User: The target is a TPR_REGION domain-containing protein from Haematococcus lacustris: MVGETGDEGSSSQASQEEEELPSYEFRFECAKLLLELDESTETAVEVLQSLVEEDDTNPDVWQLLSLALYSGHQYEEALEAIVRGQSLMRRMRVPKADPHWAGFEELAGAVKDAMGQEAAALGEAGIKGTA

The starting binder is a nanobody: QVQLQESGGGLVQAGGSLRLSCAASGRTDDIRAYAWFRQTPGKEREFVAAIYLSVDVELYADSVKGRLTISRGNAKNTVSLQMNVLKPDDTAVYYCAAKQRSLRNRDVYWGQGTQVTVSS

A model of the two together, with the target as the first chain:
């Protein structure tokens, strides 16, 4: 028996590579394609959520997840993903000139606008349904 | 089920301030957002402000930006609306709303409202 349990775990399962899923990078490219297809947004979200559960240290994945959630009208979840991506970039000390910052800010603006429109519509519907 | 109770309404002169409070009870662990709406007789209920708890995001109607501020209250499951530089046009019944879990609109609960009257 090797010294530590990590050895055995590493040997058997470090090889997450082949058995159950295509590579991380392949799945990321698939998610991009799914978002280009109008009817596949929910699937793209599922793929991207799986990717961040596996490895949450990639700002590109957080940004695409945020966009996918926005496109699927999951606005609060989109903002959460944006905040998580921005927090990651701060921890990594990503330079302020990096375009991911502007990308997250622009998307956050769009999401907040959509949330406001949804809230306004809700007020109108509630009035007609109640007193 | 969630119950909401507004308080803090009343009569105030133009230019004055008022602070509304909303307390939630019942199944509050799933509440993701609070909002304030207002309604004058014969008109549709108008969005005023919302706060999204998990992301610390505040949204405001254009008509109230810079004058009204939504924030978490000091007590658990409480939200406040600080209203400054009040105008006669701000006269309305103010309703607290709470939104659970989903962005879908079926999980919205409403309070009974509190009257705010701004005299000129």
């Amino acid at each position: 028996m090797v010294g530590e349990t990590g050895d055995e775990g590493s040997s058997s399962q470090a090889s997450q590579e082949e058995e159950e899923l295509p590579s991380y990078e392949f799945r990321f490219e698939c998610a991009k394609l799914l978002l280009e297809l109008d009817e596949s947004t929910e699937t793209a979200v599922e793929v991207l959520q799986s990717l961040v559960e596996e490895d949450d240290t990639n700002p590109d994945v957080w940004q695409l997840l945020s966009l996918a959630l926005y496109s699927g009208h999951q606005y609060e979840e989109a903002l959460e993903a944006i905040v998580r991506g921005q927090s990651l970039m701060r921890r990594m000390r990503v330079p302020k000139a990096d375009p991911h910052w502007a990308g997250f800010e622009e998307l956050a603006g769009a999401v907040k606008d959509a949330m406001g429109q949804e809230a306004a519509a809700l007020g109108e519907a509630g009035i007609k349904g109640t007193a | 089920q969630v119950q909401l109770q507004e308080s803090g309404g009343g009569l105030v002169q133009a230019g004055g301030s008022l602070r509304l409070s909303c307390a939630a009870s019942g199944r509050t662990d799933d509440i993701r957002a609070y909002a304030w709406f207002r309604q004058t007789p014969g008109k549709e209920r108008e969005f005023v402000a919302a706060i999204y708890l998990s992301v610390d995001v505040e949204l405001y109607a254009d008509s109230v930006k810079g004058r009204l501020t939504i924030s978490r209250g000091n007590a658990k499951n409480t939200v406040s609306l600080q209203m400054n530089v009040l105008k006669p046009d701000d006269t309305a019944v103010y309703y607290c709303a709470a939104k659970q879990r989903s962005l879908r609109n079926r999980d919205v609960y409403w309070g009974q409202g509190t009257q705010v009257t701004v005299s000129s």

Where do they meet?

Expert: On a largely helical target surface that mixes acidic and nonpolar residues. With each chain numbered sequentially, the binder's CDR2 residues Y52, S54, V55, V57 and L59 cover target E76, L79, E80, V83, K112 and M115. Binder R32 also meets E76, while framework residues and V108 lie along target A119 to I127. All structures and binding changes here are computed predictions, not laboratory measurements.

User: Is V55F a gain or a loss for binding?

Expert: A large predicted loss. Binder V55 rests against target L79, E80 and V83, and with phenylalanine there is no reliable pose. Both side chains are nonpolar, so the ring's size or shape may be the problem.

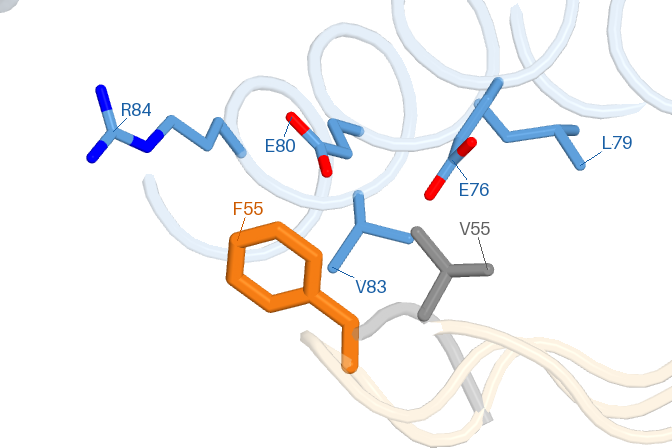
V55F is shown with the old side chain gray, the new one orange, and target E76, L79, E80, V83 and R84 blue. Each close-up shows one of several predicted models, with close polar atoms joined by dashes; a bond that most other predictions lack is treated as absent in the text.

User: Does Y52R with S54L reduce affinity?

Expert: Yes, predicted affinity drops sharply. In the parent, the best design so far, Y52 contacts target E76 and M115, and S54 hydrogen-bonds to target E80. The new design cannot be placed with confidence. Losing either the ring or the serine hydroxyl could be responsible.

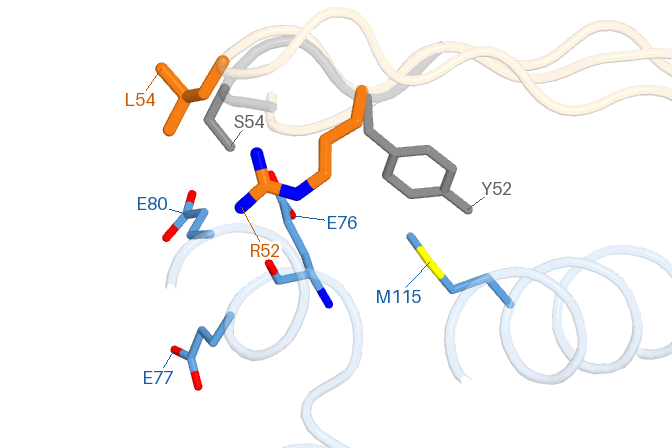
Y52R and S54L are laid onto the parent's pose beside target E76, E77, E80 and M115.

User: Say whether L103S hurts or helps binding.

Expert: Neither, by prediction. This CDR3 position makes no lasting target contact as leucine or serine, which probably explains the tolerance. The starting design remains the parent.

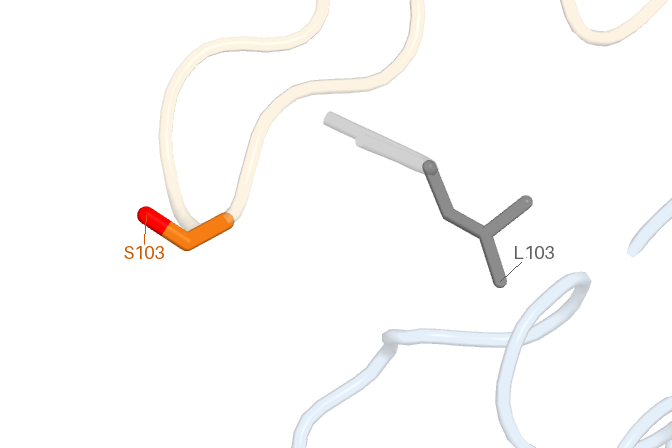
L103S is shown with the old binder laid onto the new pose and no target residue close enough to draw.

User: I need a binder at least as good as the parent. Does S54D clear that bar?

Expert: No, its predicted binding falls short, and its pose is uncertain. The serine that hydrogen-bonds to target E80 becomes a carboxylate, which that glutamate would plausibly repel.

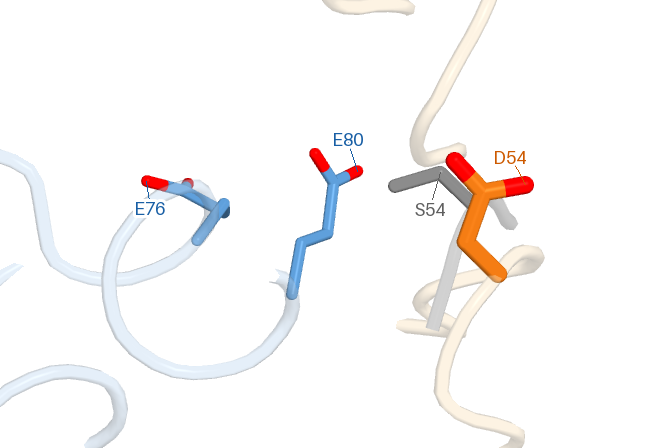
S54D is shown with target E76 and E80.

User: Is S54N with V55M a gain or a loss?

Expert: A predicted loss, with no dependable pose. Both CDR2 side chains grow where the parent touches target E80. Asparagine can still donate a hydrogen bond and methionine is still nonpolar, so fit may matter here, though their effects cannot be separated.

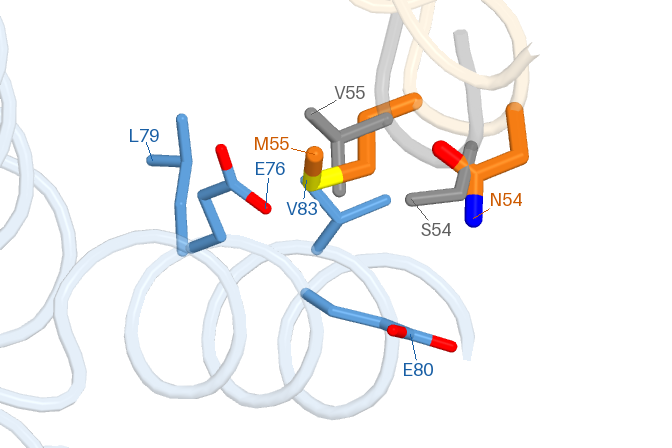
S54N and V55M appear beside target E76, L79, E80 and V83.

User: Does V55D with L103N reduce affinity?

Expert: Yes, modelled affinity falls steeply, and no clear pose emerges. V55D is the likelier cause, since it puts a negative charge by target L79, E80 and V83, whereas binder L103 has no stable contact and tolerates serine. That remains an inference.

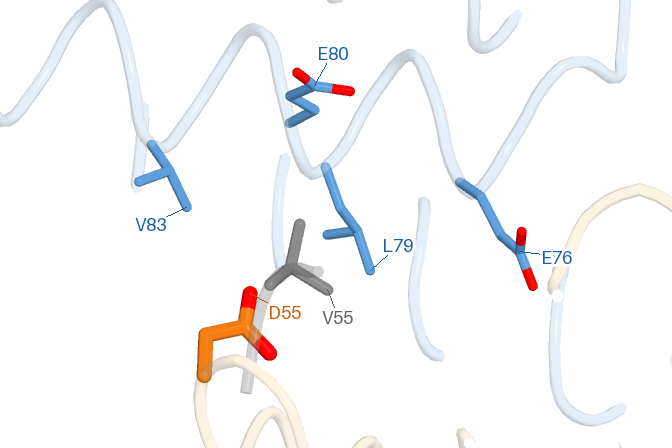
V55D is shown with target E76, L79, E80 and V83.

User: Does R106Y hurt or help?

Expert: It helps predicted binding. In CDR3, R106 has no consistent partner, while Y106 hydrogen-bonds to target E77. The stiffer side chain may present a donor to this acidic patch better than flexible arginine does. This design becomes the parent.

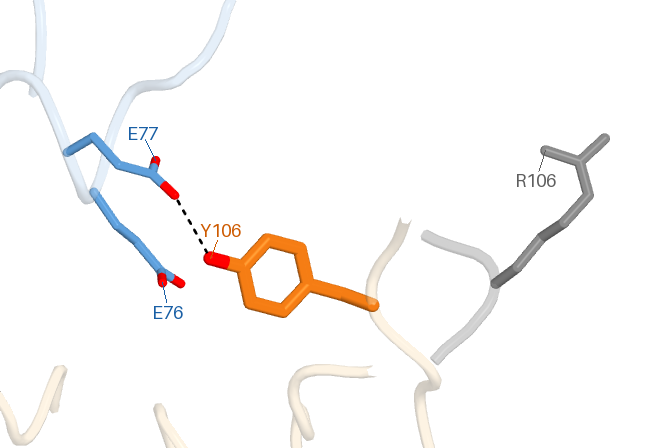
R106Y is shown near target E76 and E77, with the old binder laid onto the new pose.

User: Does R32Y at least match this new parent?

Expert: No, it is expected to bind less well. In this parent, R32 in CDR1 forms a salt bridge with target E80. Tyrosine instead lies against target E76, and the bond from binder Y106 to target E77 disappears. Binder W110 gains contact with target G123, apparently too little to replace those polar interactions.

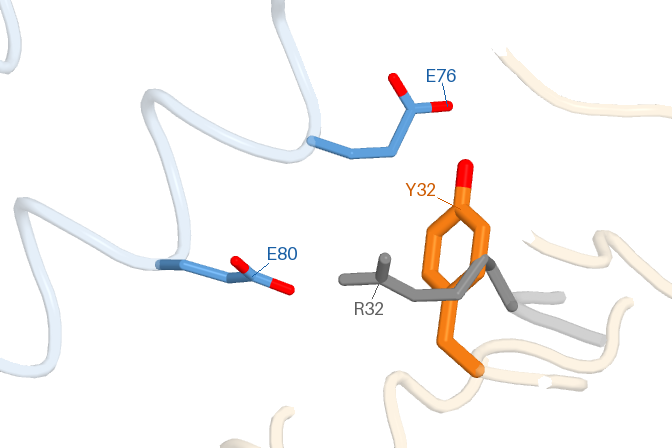
R32Y appears beside target E76 and E80.

User: Is R104G a gain or a loss?

Expert: A wash, as predicted binding goes. Neither residue at this CDR3 position holds onto the target. Elsewhere, binder K99 loses its salt bridge with target E76 at no evident cost. The parent stays.

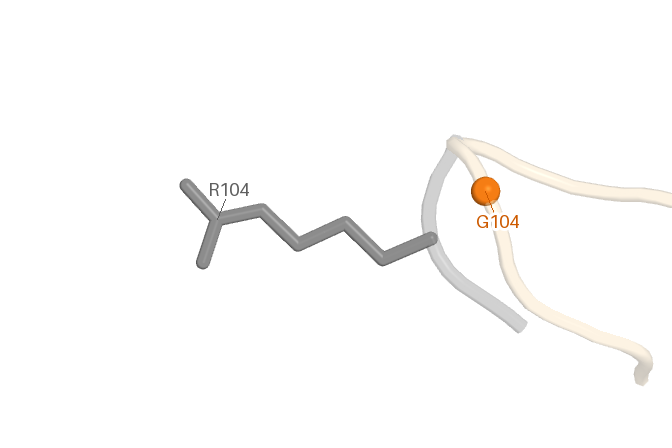
R104G is shown with no target residue near enough to draw.

User: Does V55Y reduce affinity?

Expert: Yes, computed affinity decreases. Valine touches target L79 and E80 in this parent, while tyrosine touches E80 and V83. Giving up L79 suggests that a ring fits this spot less well than a compact branched side chain, consistent with V55F.

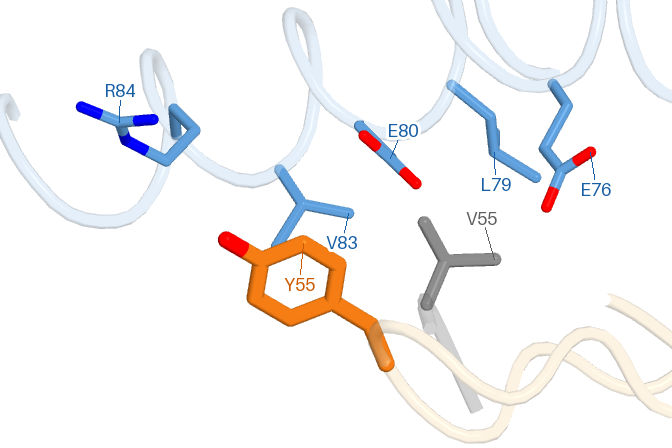
V55Y is shown with target E76, L79, E80, V83 and R84.

User: Say whether K99Q hurts or helps.

Expert: It helps, in the prediction. K99 in CDR3 lies against target E76 and forms a salt bridge with it, whereas Q99 only grazes target L122, and the pose shifts. Binder R32 gains a salt bridge with target E118 and loses the one with E80, and framework F37 and F47 both reach target A120. Binder E44 also leaves target E124, separating two negative charges.

The benefit probably comes from this repositioning more than from glutamine's own contact. The parent now carries R106Y and K99Q.

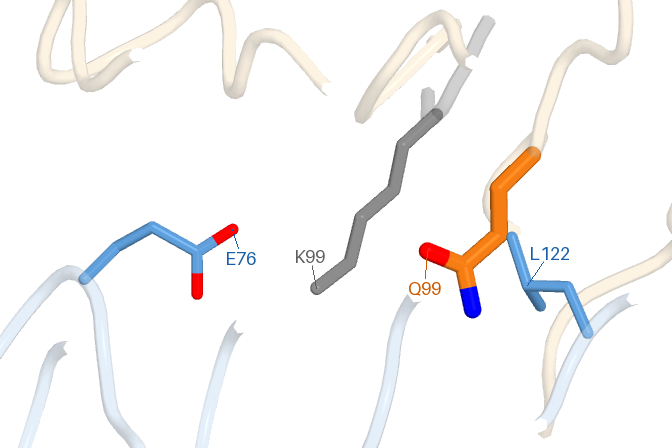
K99Q appears with target E76 and L122.

User: On this parent, does R104G give a binder at least as good?

Expert: Yes, it matches the parent's predicted binding. Again, neither arginine nor glycine engages the target consistently. With no gain, the mutation is not carried forward.

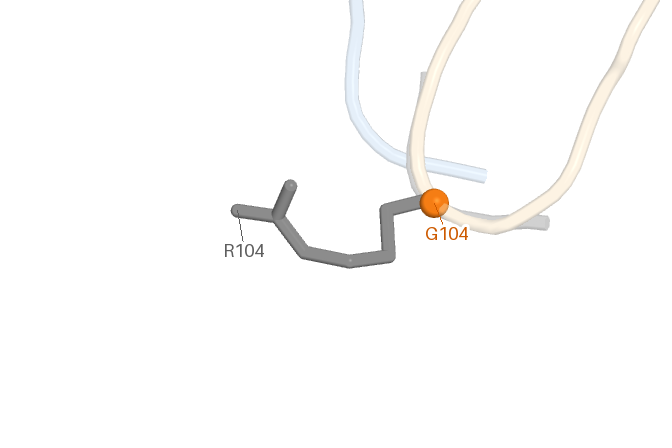
R104G is shown without target residues, none being close enough to draw.

User: Is Y52I a gain or a loss?

Expert: A large computed loss. In the parent, Y52 lies against target M115 and A119 and hydrogen-bonds to the M115 backbone. Isoleucine has neither the broad ring nor the hydroxyl, which may be why the design has no trustworthy pose.

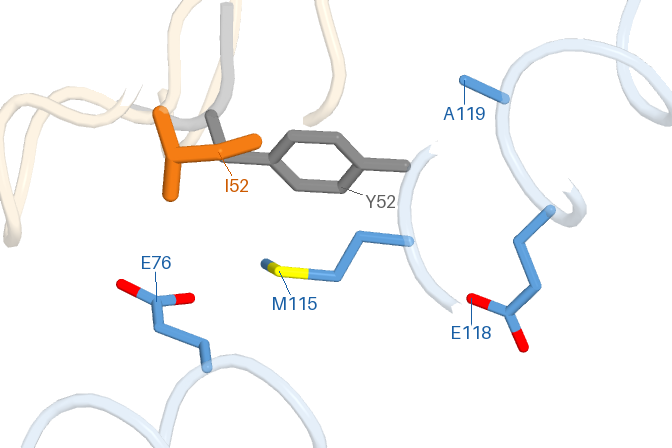
Y52I is shown with target E76, M115, E118 and A119.

User: Does S54L with R101P reduce affinity?

Expert: Yes, predicted affinity falls greatly, and the pose becomes uncertain. In the parent, S54 only brushes target E76 and E80, while R101 in CDR3 forms a salt bridge with E76. Leucine brings nonpolar bulk toward those acids, and proline removes a charge and restricts the loop. Either could contribute.

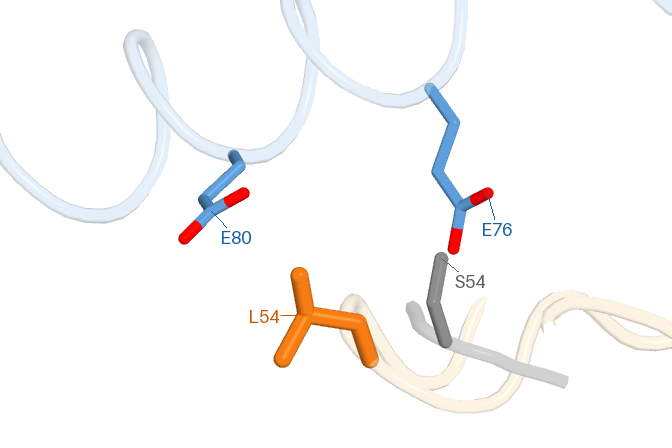
S54L appears beside target E76 and E80.

User: Does R32P hurt or help?

Expert: It hurts predicted binding badly. The parent's R32 forms salt bridges with target E76 and E118, and the proline design finds no convincing placement. Proline cannot pair with those acids and may also distort CDR1.

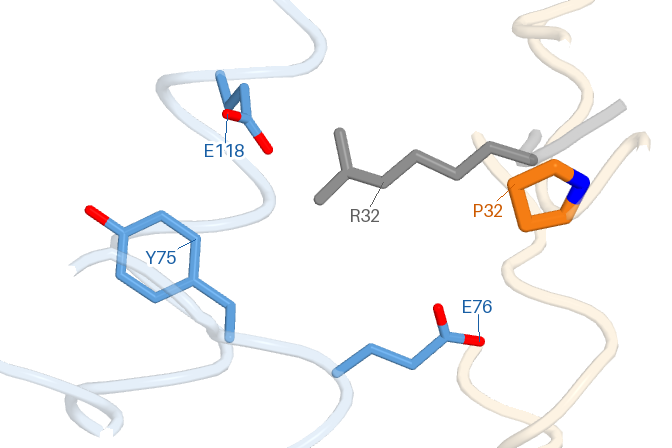
R32P is shown with target Y75, E76 and E118.

User: I need at least the parent's binding. Does A33I with E58A clear that bar?

Expert: Yes, it is predicted to surpass it. In CDR1, A33 has no regular target contact, while I33 lightly touches target E118 and L122. Position 58 in CDR2 has no steady partner before or after. Nearby, binder Y52 gains contact with target E76 and a hydrogen bond to E118, and binder L59 reaches target G116.

Isoleucine may adjust how the loops sit, and removing a negative charge may suit this acidic target, but neither mutation can be credited alone. Both are kept.

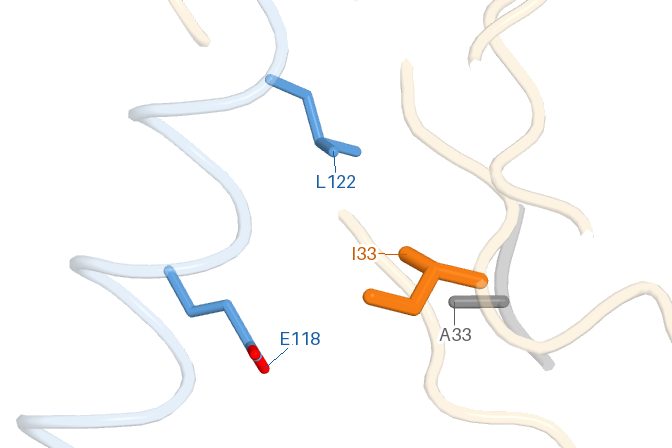
A33I appears with target E118 and L122.

User: Which design is best overall?

Expert: The one carrying A33I, E58A, K99Q and R106Y, which has a confidently modelled interface and is predicted to bind far better than the start: QVQLQESGGGLVQAGGSLRLSCAASGRTDDIRIYAWFRQTPGKEREFVAAIYLSVDVALYADSVKGRLTISRGNAKNTVSLQMNVLKPDDTAVYYCAAQQRSLRNYDVYWGQGTQVTVSS

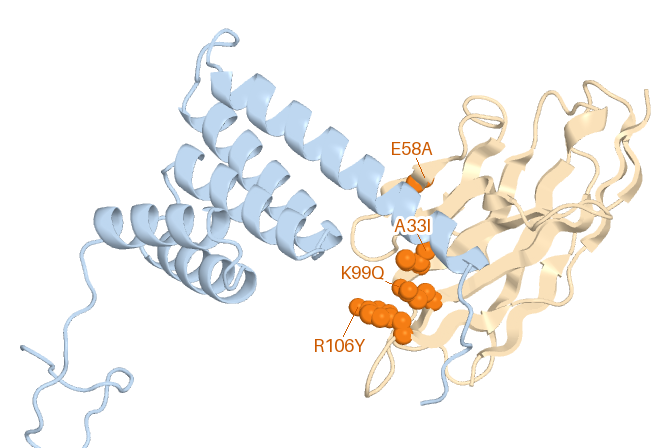
The final complex shows the target in pale blue and the binder in pale orange, with side chains that differ from the start as orange spheres.

User: What does this target want from a binder?

Expert: The predictions favor arginine at binder position 32, pairing with target E76 and E118, and tyrosine at 52, lying against target E76 and M115 while hydrogen-bonding to E118 and the M115 backbone. They also favor a small serine at 54 and a compact valine at 55, the latter against target E76 and E80.

Packing supplies the rest, although these positions are not varied: binder V57 and L59 cover target K112 and M115, and framework F37, F47 and W110 cover target A119, A120, L122 and G123.

Glutamine, against target L122, is favored over lysine at 99, so not every salt bridge is worth keeping. I33 and A58 are favored as a pair. Tyrosine is favored at 106, though its hydrogen bond is absent from the final interface. The single changes at 103 and 104 make little difference.

The predictions argue against replacing R32 or Y52, placing aromatic rings at 55, or putting an acid at 54. Larger residues at 54, aspartate or methionine at 55, and proline at 101 also look unfavorable, but that evidence comes only from paired mutations.